Scientist: The target is the DUF1059 domain-containing protein from Dorea.

Target sequence: MIKATSQSVCSGITGCQVELLGSGAELIKEYKGVTVAMYRSLRGHMPEELAKEVLVSITKEAIKQAEEKR

Starting minibinder: MSIEEVIQFIILGYHIHLAFLKFLADPKERKAFLDGSKRVRSTYNFLFDEDKDPKDSEFMKILKKVRKYLVEKENNQ

The predicted pose of the binder on its target:
């Protein structure tokens, strides 16, 4: 199970909590599902190319941040 | 969804990806994951400040691009 919540703390500041609970196989499957759901939701608000650009940008930034403390 | 709700959704999605990658990068969590051991439970808390430097990061540029698109769409509809 991937449980994710966000809350606006104040103007321009967002707090996020992500909980990962389950076996490795369950988490990989759910992570794929989250990515698909994100794409489909973004396509409800923007064109295909922009939605893809958002997902690529999210992934690149997350990799960068995950590598920073090795 | 409002414009700001879309932006918050993108920020949340970013942190889901970050949490998963940090989980896989942690040797203790990765060992439990790869050994097929019992269920994992991990919690990640993040604070994201849109005004934090650098404002011209690639992620901040995409957030600005999305805001611009949605504002223009709303004004032209």

All structures and outcomes here are computed predictions, and real binding may differ.

The first trial is E58D, in the binder's third helix. What happens?

Colleague: It is predicted to be harmless. Glutamate only grazes target S57, and the shorter aspartate does the same with the same charge. Without a gain, a substitution is dropped and the parent, the best design so far, stays.

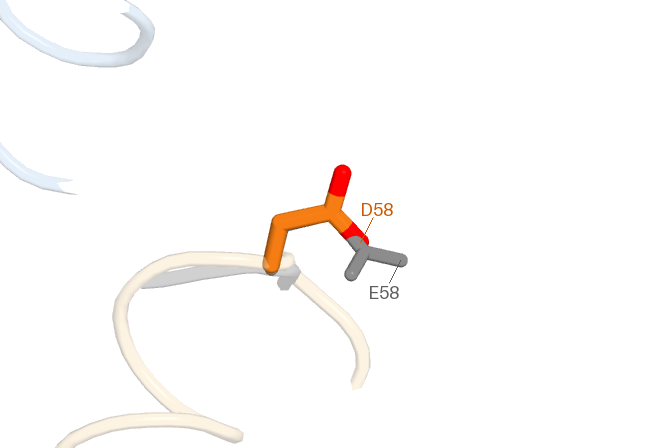
Binder E58D, with no target residue near enough to draw; close-ups show old side chains gray, new ones orange and target residues blue. Here and below, any dashes link polar atoms that lie close in one sampled model; the text counts only contacts that most of the models share.

Scientist: What about F20V, in the first helix?

Colleague: The prediction is neutral. Phenylalanine lies against target L27, I28 and Y31. The smaller valine keeps Y31 and trades the others for target L20, while binder F59 picks up target I58. The new hydrophobic contacts may offset those lost.

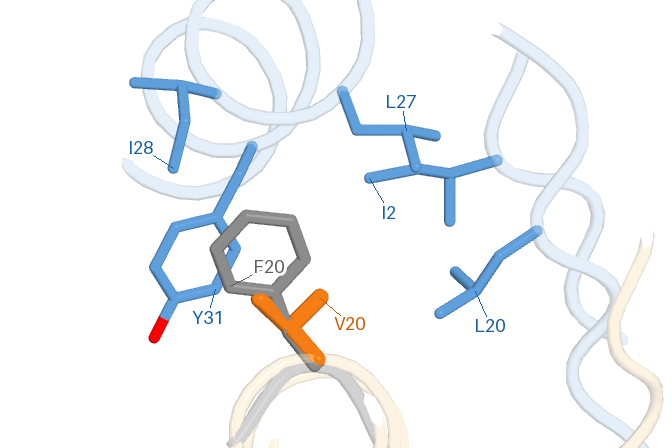
F20V with target I2, L20, L27, I28 and Y31.

Scientist: And Q8D, earlier in that helix?

Colleague: It is expected to be harmless. Glutamine hydrogen-bonds to target T14, whereas aspartate finds no lasting partner. Binder I11 also loses T14, and binder L12 loses target T5 and S6, though binder K22 gains target A66. The glutamine's bond appears dispensable.

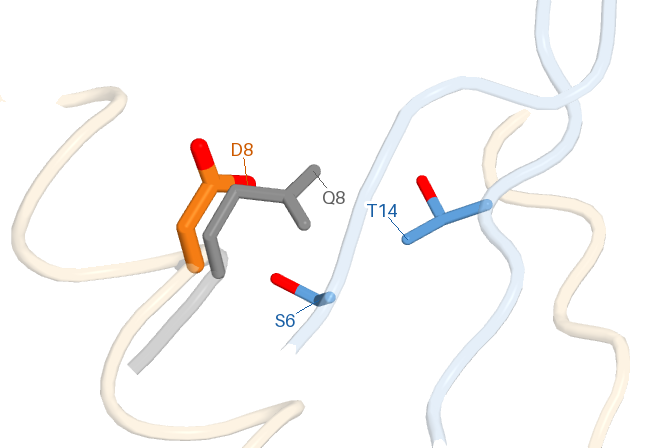
Q8D with target S6 and T14.

Scientist: How does K22I fare?

Colleague: It makes no appreciable predicted difference. Neither lysine nor isoleucine holds a steady target contact from this first-helix position, so the added hydrophobicity probably has nothing to bury against.

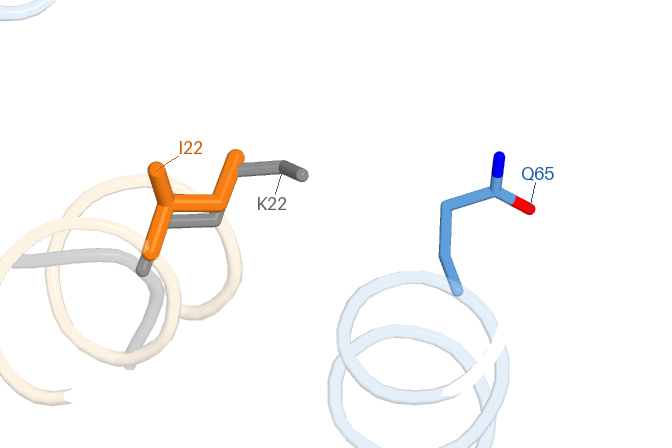
K22I with target Q65.

Scientist: F9L removes a ring from the first helix. What follows?

Colleague: The substitution is modelled as harmless. Phenylalanine rests against M38, S41 and L42 on a target helix, and leucine only brushes them. The contacts don't explain why the looser fit costs nothing.

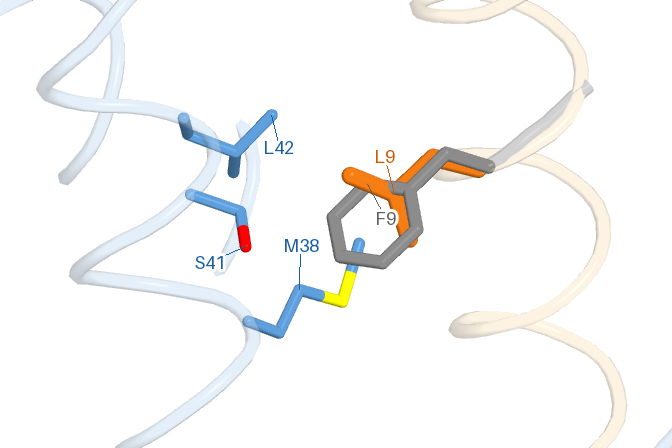
F9L with target M38, S41 and L42.

Scientist: Back at binder position 20, what does F20L do?

Colleague: It too is predicted to be harmless. Like valine, leucine contacts target L20 and Y31 and gives up L27 and I28. This patch seems to accept hydrophobic side chains of several sizes, and the parent keeps phenylalanine.

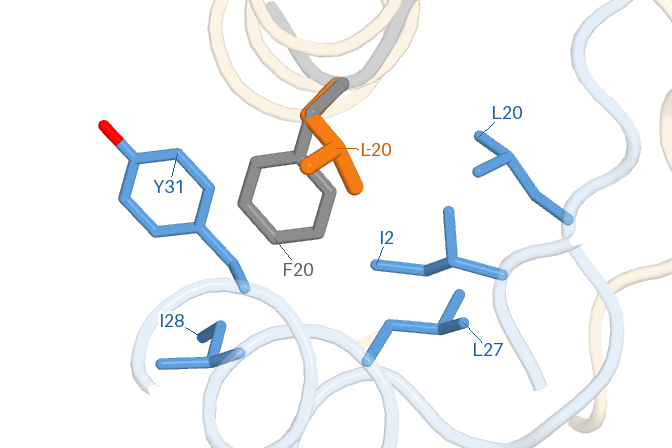
F20L with target I2, L20, L27, I28 and Y31.

Scientist: What of S42V, in the binder's strand?

Colleague: It comes out level with the parent in the predictions. Serine and valine both make a backbone hydrogen bond to target L20. Valine generally suits strands, but this pairing uses main-chain atoms, which may be why the side chain matters little.

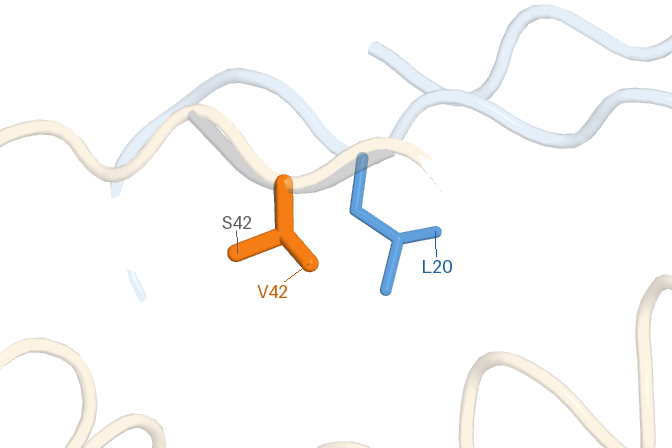
S42V with target L20.

Scientist: And D53Y, in the loop after that strand?

Colleague: That is predicted to be helpful, and it becomes the parent. Aspartate has no stable target contact, while tyrosine lies against target E61 and hydrogen-bonds to it. Its ring can cover the glutamate's carbon chain and its hydroxyl can donate a bond, which plausibly explains the gain. Removing a negative charge near E61 may also help.

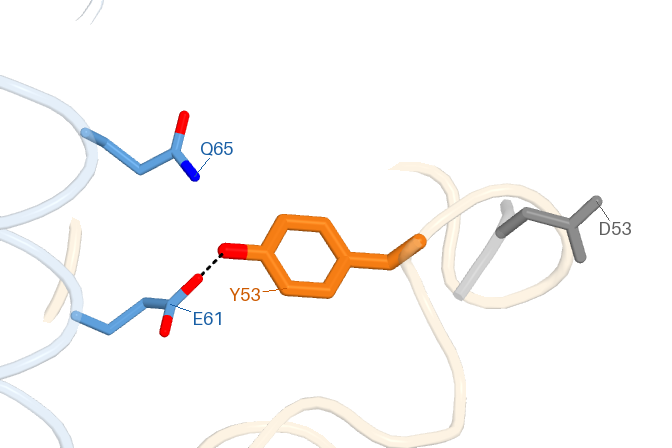
D53Y with target E61 and Q65, the old binder overlaid on the new pose.

Scientist: With Y53 in place, what does L12P do in the first helix?

Colleague: It is computed to be harmless. Leucine touches A4, T5, S6 and C16 on the target's strands, and proline retains only S6. Other contacts shift, with binder I16 gaining target V18 and binder F46 losing its packing against C16. Proline usually strains a helix, and the contacts don't clearly explain this tolerance.

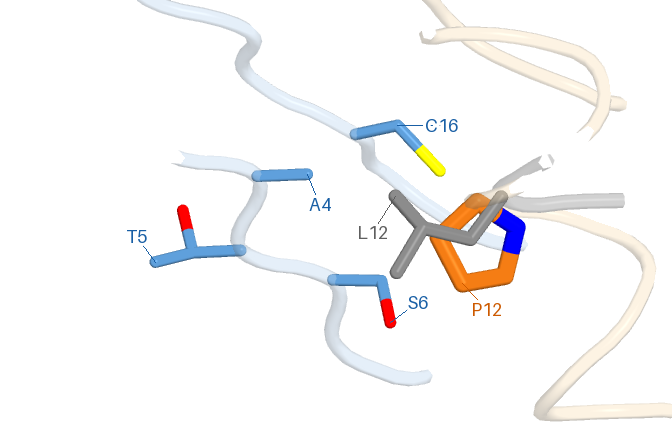
L12P with target A4, T5, S6 and C16.

Scientist: How about R39Q, in the loop before the strand?

Colleague: The predicted effect is neutral. Glutamine stays against target G22 but loses arginine's salt bridge to target E26. That pair may contribute little, as is common when water competes for the charges.

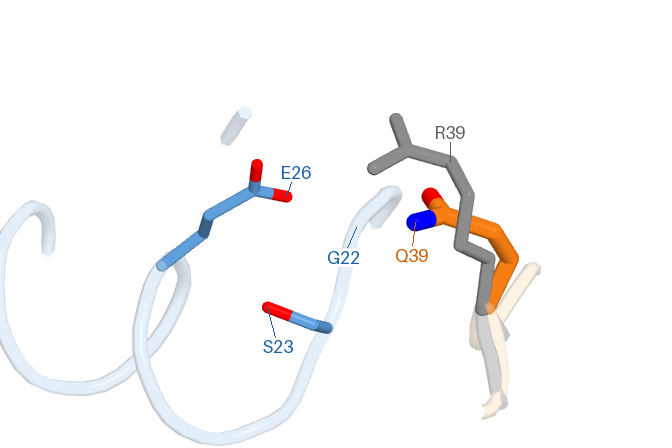
R39Q with target G22, S23 and E26.

Scientist: And R41L, within the strand?

Colleague: Harmless again, by prediction. In the parent, arginine contacts target L21 and forms a salt bridge with target E19. Leucine keeps only L21, while binder T43 comes against E19. This charge pair also looks dispensable.

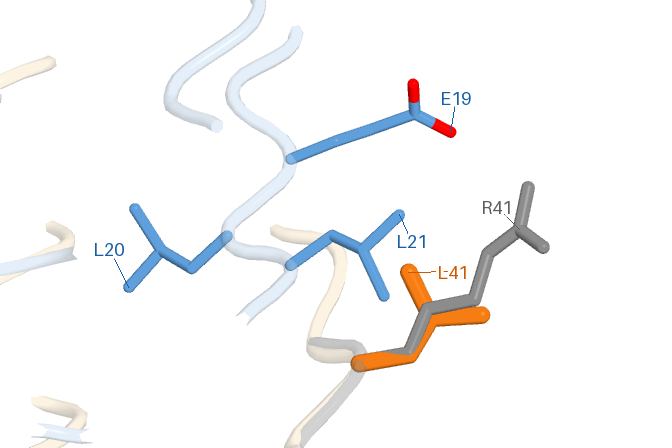
R41L with target E19, L20 and L21.

Scientist: What happens with L21F, in the first helix?

Colleague: This substitution is predicted to be helpful, and joins D53Y in the parent. Leucine sits against target A62, I63 and A66. Phenylalanine keeps I63 and exchanges the others for target Y31 and T59, so the larger ring may better fill the space between the target's helices. Elsewhere, binder Q8 and E58 gain hydrogen bonds to target T14 and E61, respectively, which could contribute.

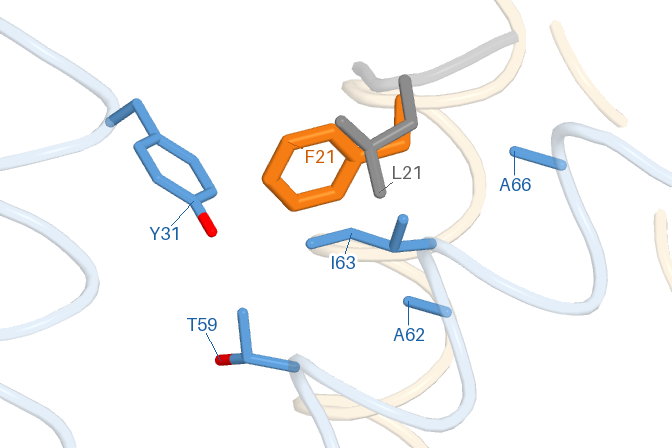
L21F with target Y31, T59, A62, I63 and A66.

Scientist: D51K reverses a charge in a binder loop. What is the result?

Colleague: No real change is predicted. Aspartate has no persistent partner, and lysine only skims target S11 and G12, probably too lightly to matter.

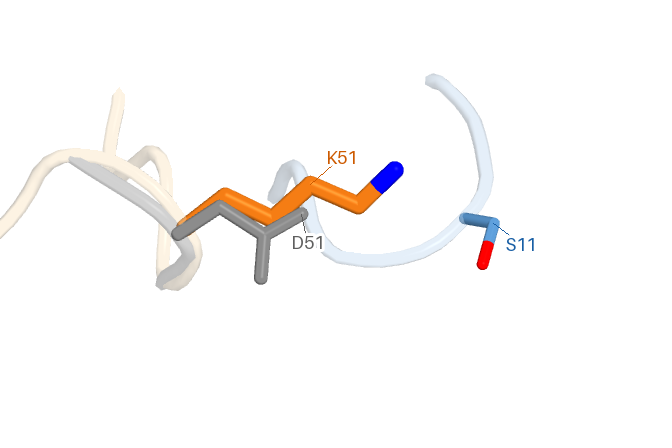
D51K with target S11.

Scientist: What about E29L, in the second helix?

Colleague: It is expected to be harmless. Neither side chain engages the target steadily, so leucine apparently has no target surface to cover.

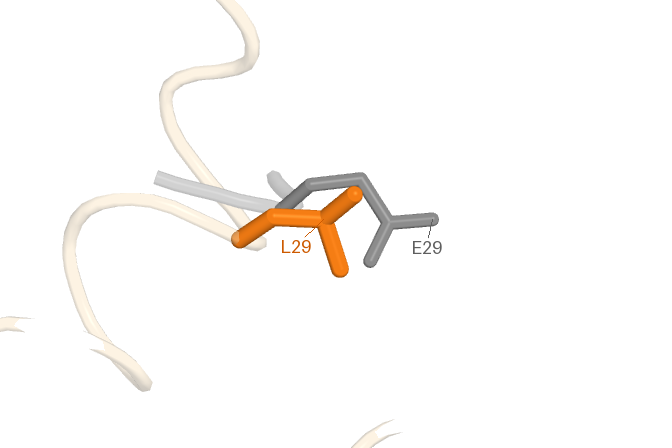
E29L, with no target residue near enough to draw.

Scientist: And F23M, in the first helix?

Colleague: The predictions find it helpful, so it is carried forward. Phenylalanine contacts target L20 and L27, and methionine only L20. Meanwhile binder V40 gains L27, and binder T43 and L70 gain target E19 and H45, respectively. Binder F21 loses target Y31, and binder R41 its salt bridge. A flexible side chain may let its neighbours settle better, though the contacts don't establish that.

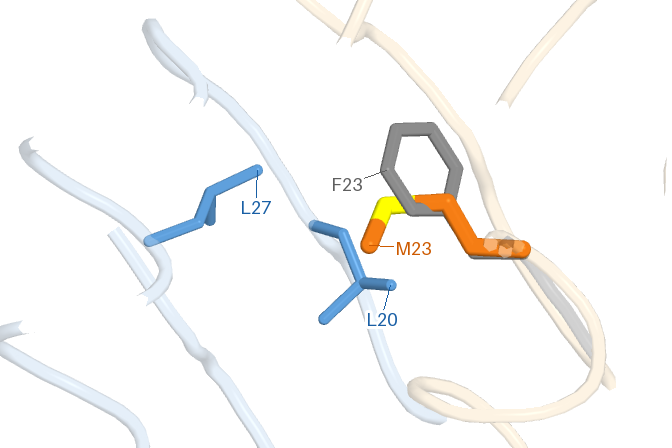
F23M with target L20 and L27.

Scientist: What does A25S do, further along that helix?

Colleague: It is predicted to be harmless, and the parent stays. Alanine and serine both sit at the fringe of target A66 and E67, and the hydroxyl gains no hydrogen bond to the target.

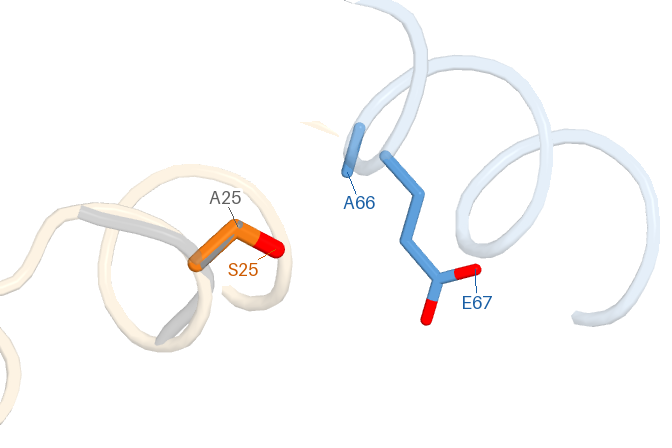
A25S with target A66 and E67.

Scientist: Which design ranks highest overall?

Colleague: D53Y+L21F+F23M, which is predicted to be far better than the start.

Its sequence: MSIEEVIQFIILGYHIHLAFFKMLADPKERKAFLDGSKRVRSTYNFLFDEDKYPKDSEFMKILKKVRKYLVEKENNQ

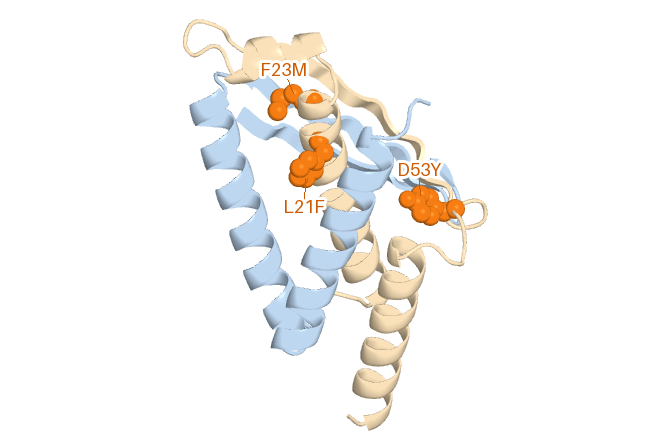
The final complex, with the target pale blue, the binder pale orange and the side chains from D53Y+L21F+F23M as orange spheres.

Scientist: So what does this target want from a binder?

Colleague: The predictions favor a largely hydrophobic first helix lying against the target's helices and strands. Binder F9 and I10 meet target L42, binder Y14 and L18 meet target A62, and binder H17 and F20 meet target Y31. Alongside, binder V40, S42, Y44, F46 and F48 pair through their backbone with the target strand from G22 to T14. In the third helix, binder I62, V66 and Y69 cover the region around target M46, L50 and V54. Most of these positions are never varied, so their roles are inferred from contacts.

The clearest predicted preferences in the binder are phenylalanine at 21 by target T59 and I63, methionine at 23 by target L20, and tyrosine at 53 to bond with target E61. Positions 9 and 20 tolerate smaller hydrophobic residues.

No substitution here is predicted to be harmful, so what to avoid is less certain. The predictions give no reward for hydrophobic residues at binder 22 or 29, where they find no steady partner, and no reason to rely on the salt bridges from binder 39 or 41. Nor do they favor bulk everywhere: a ring is preferred at 21, and a flexible chain at 23.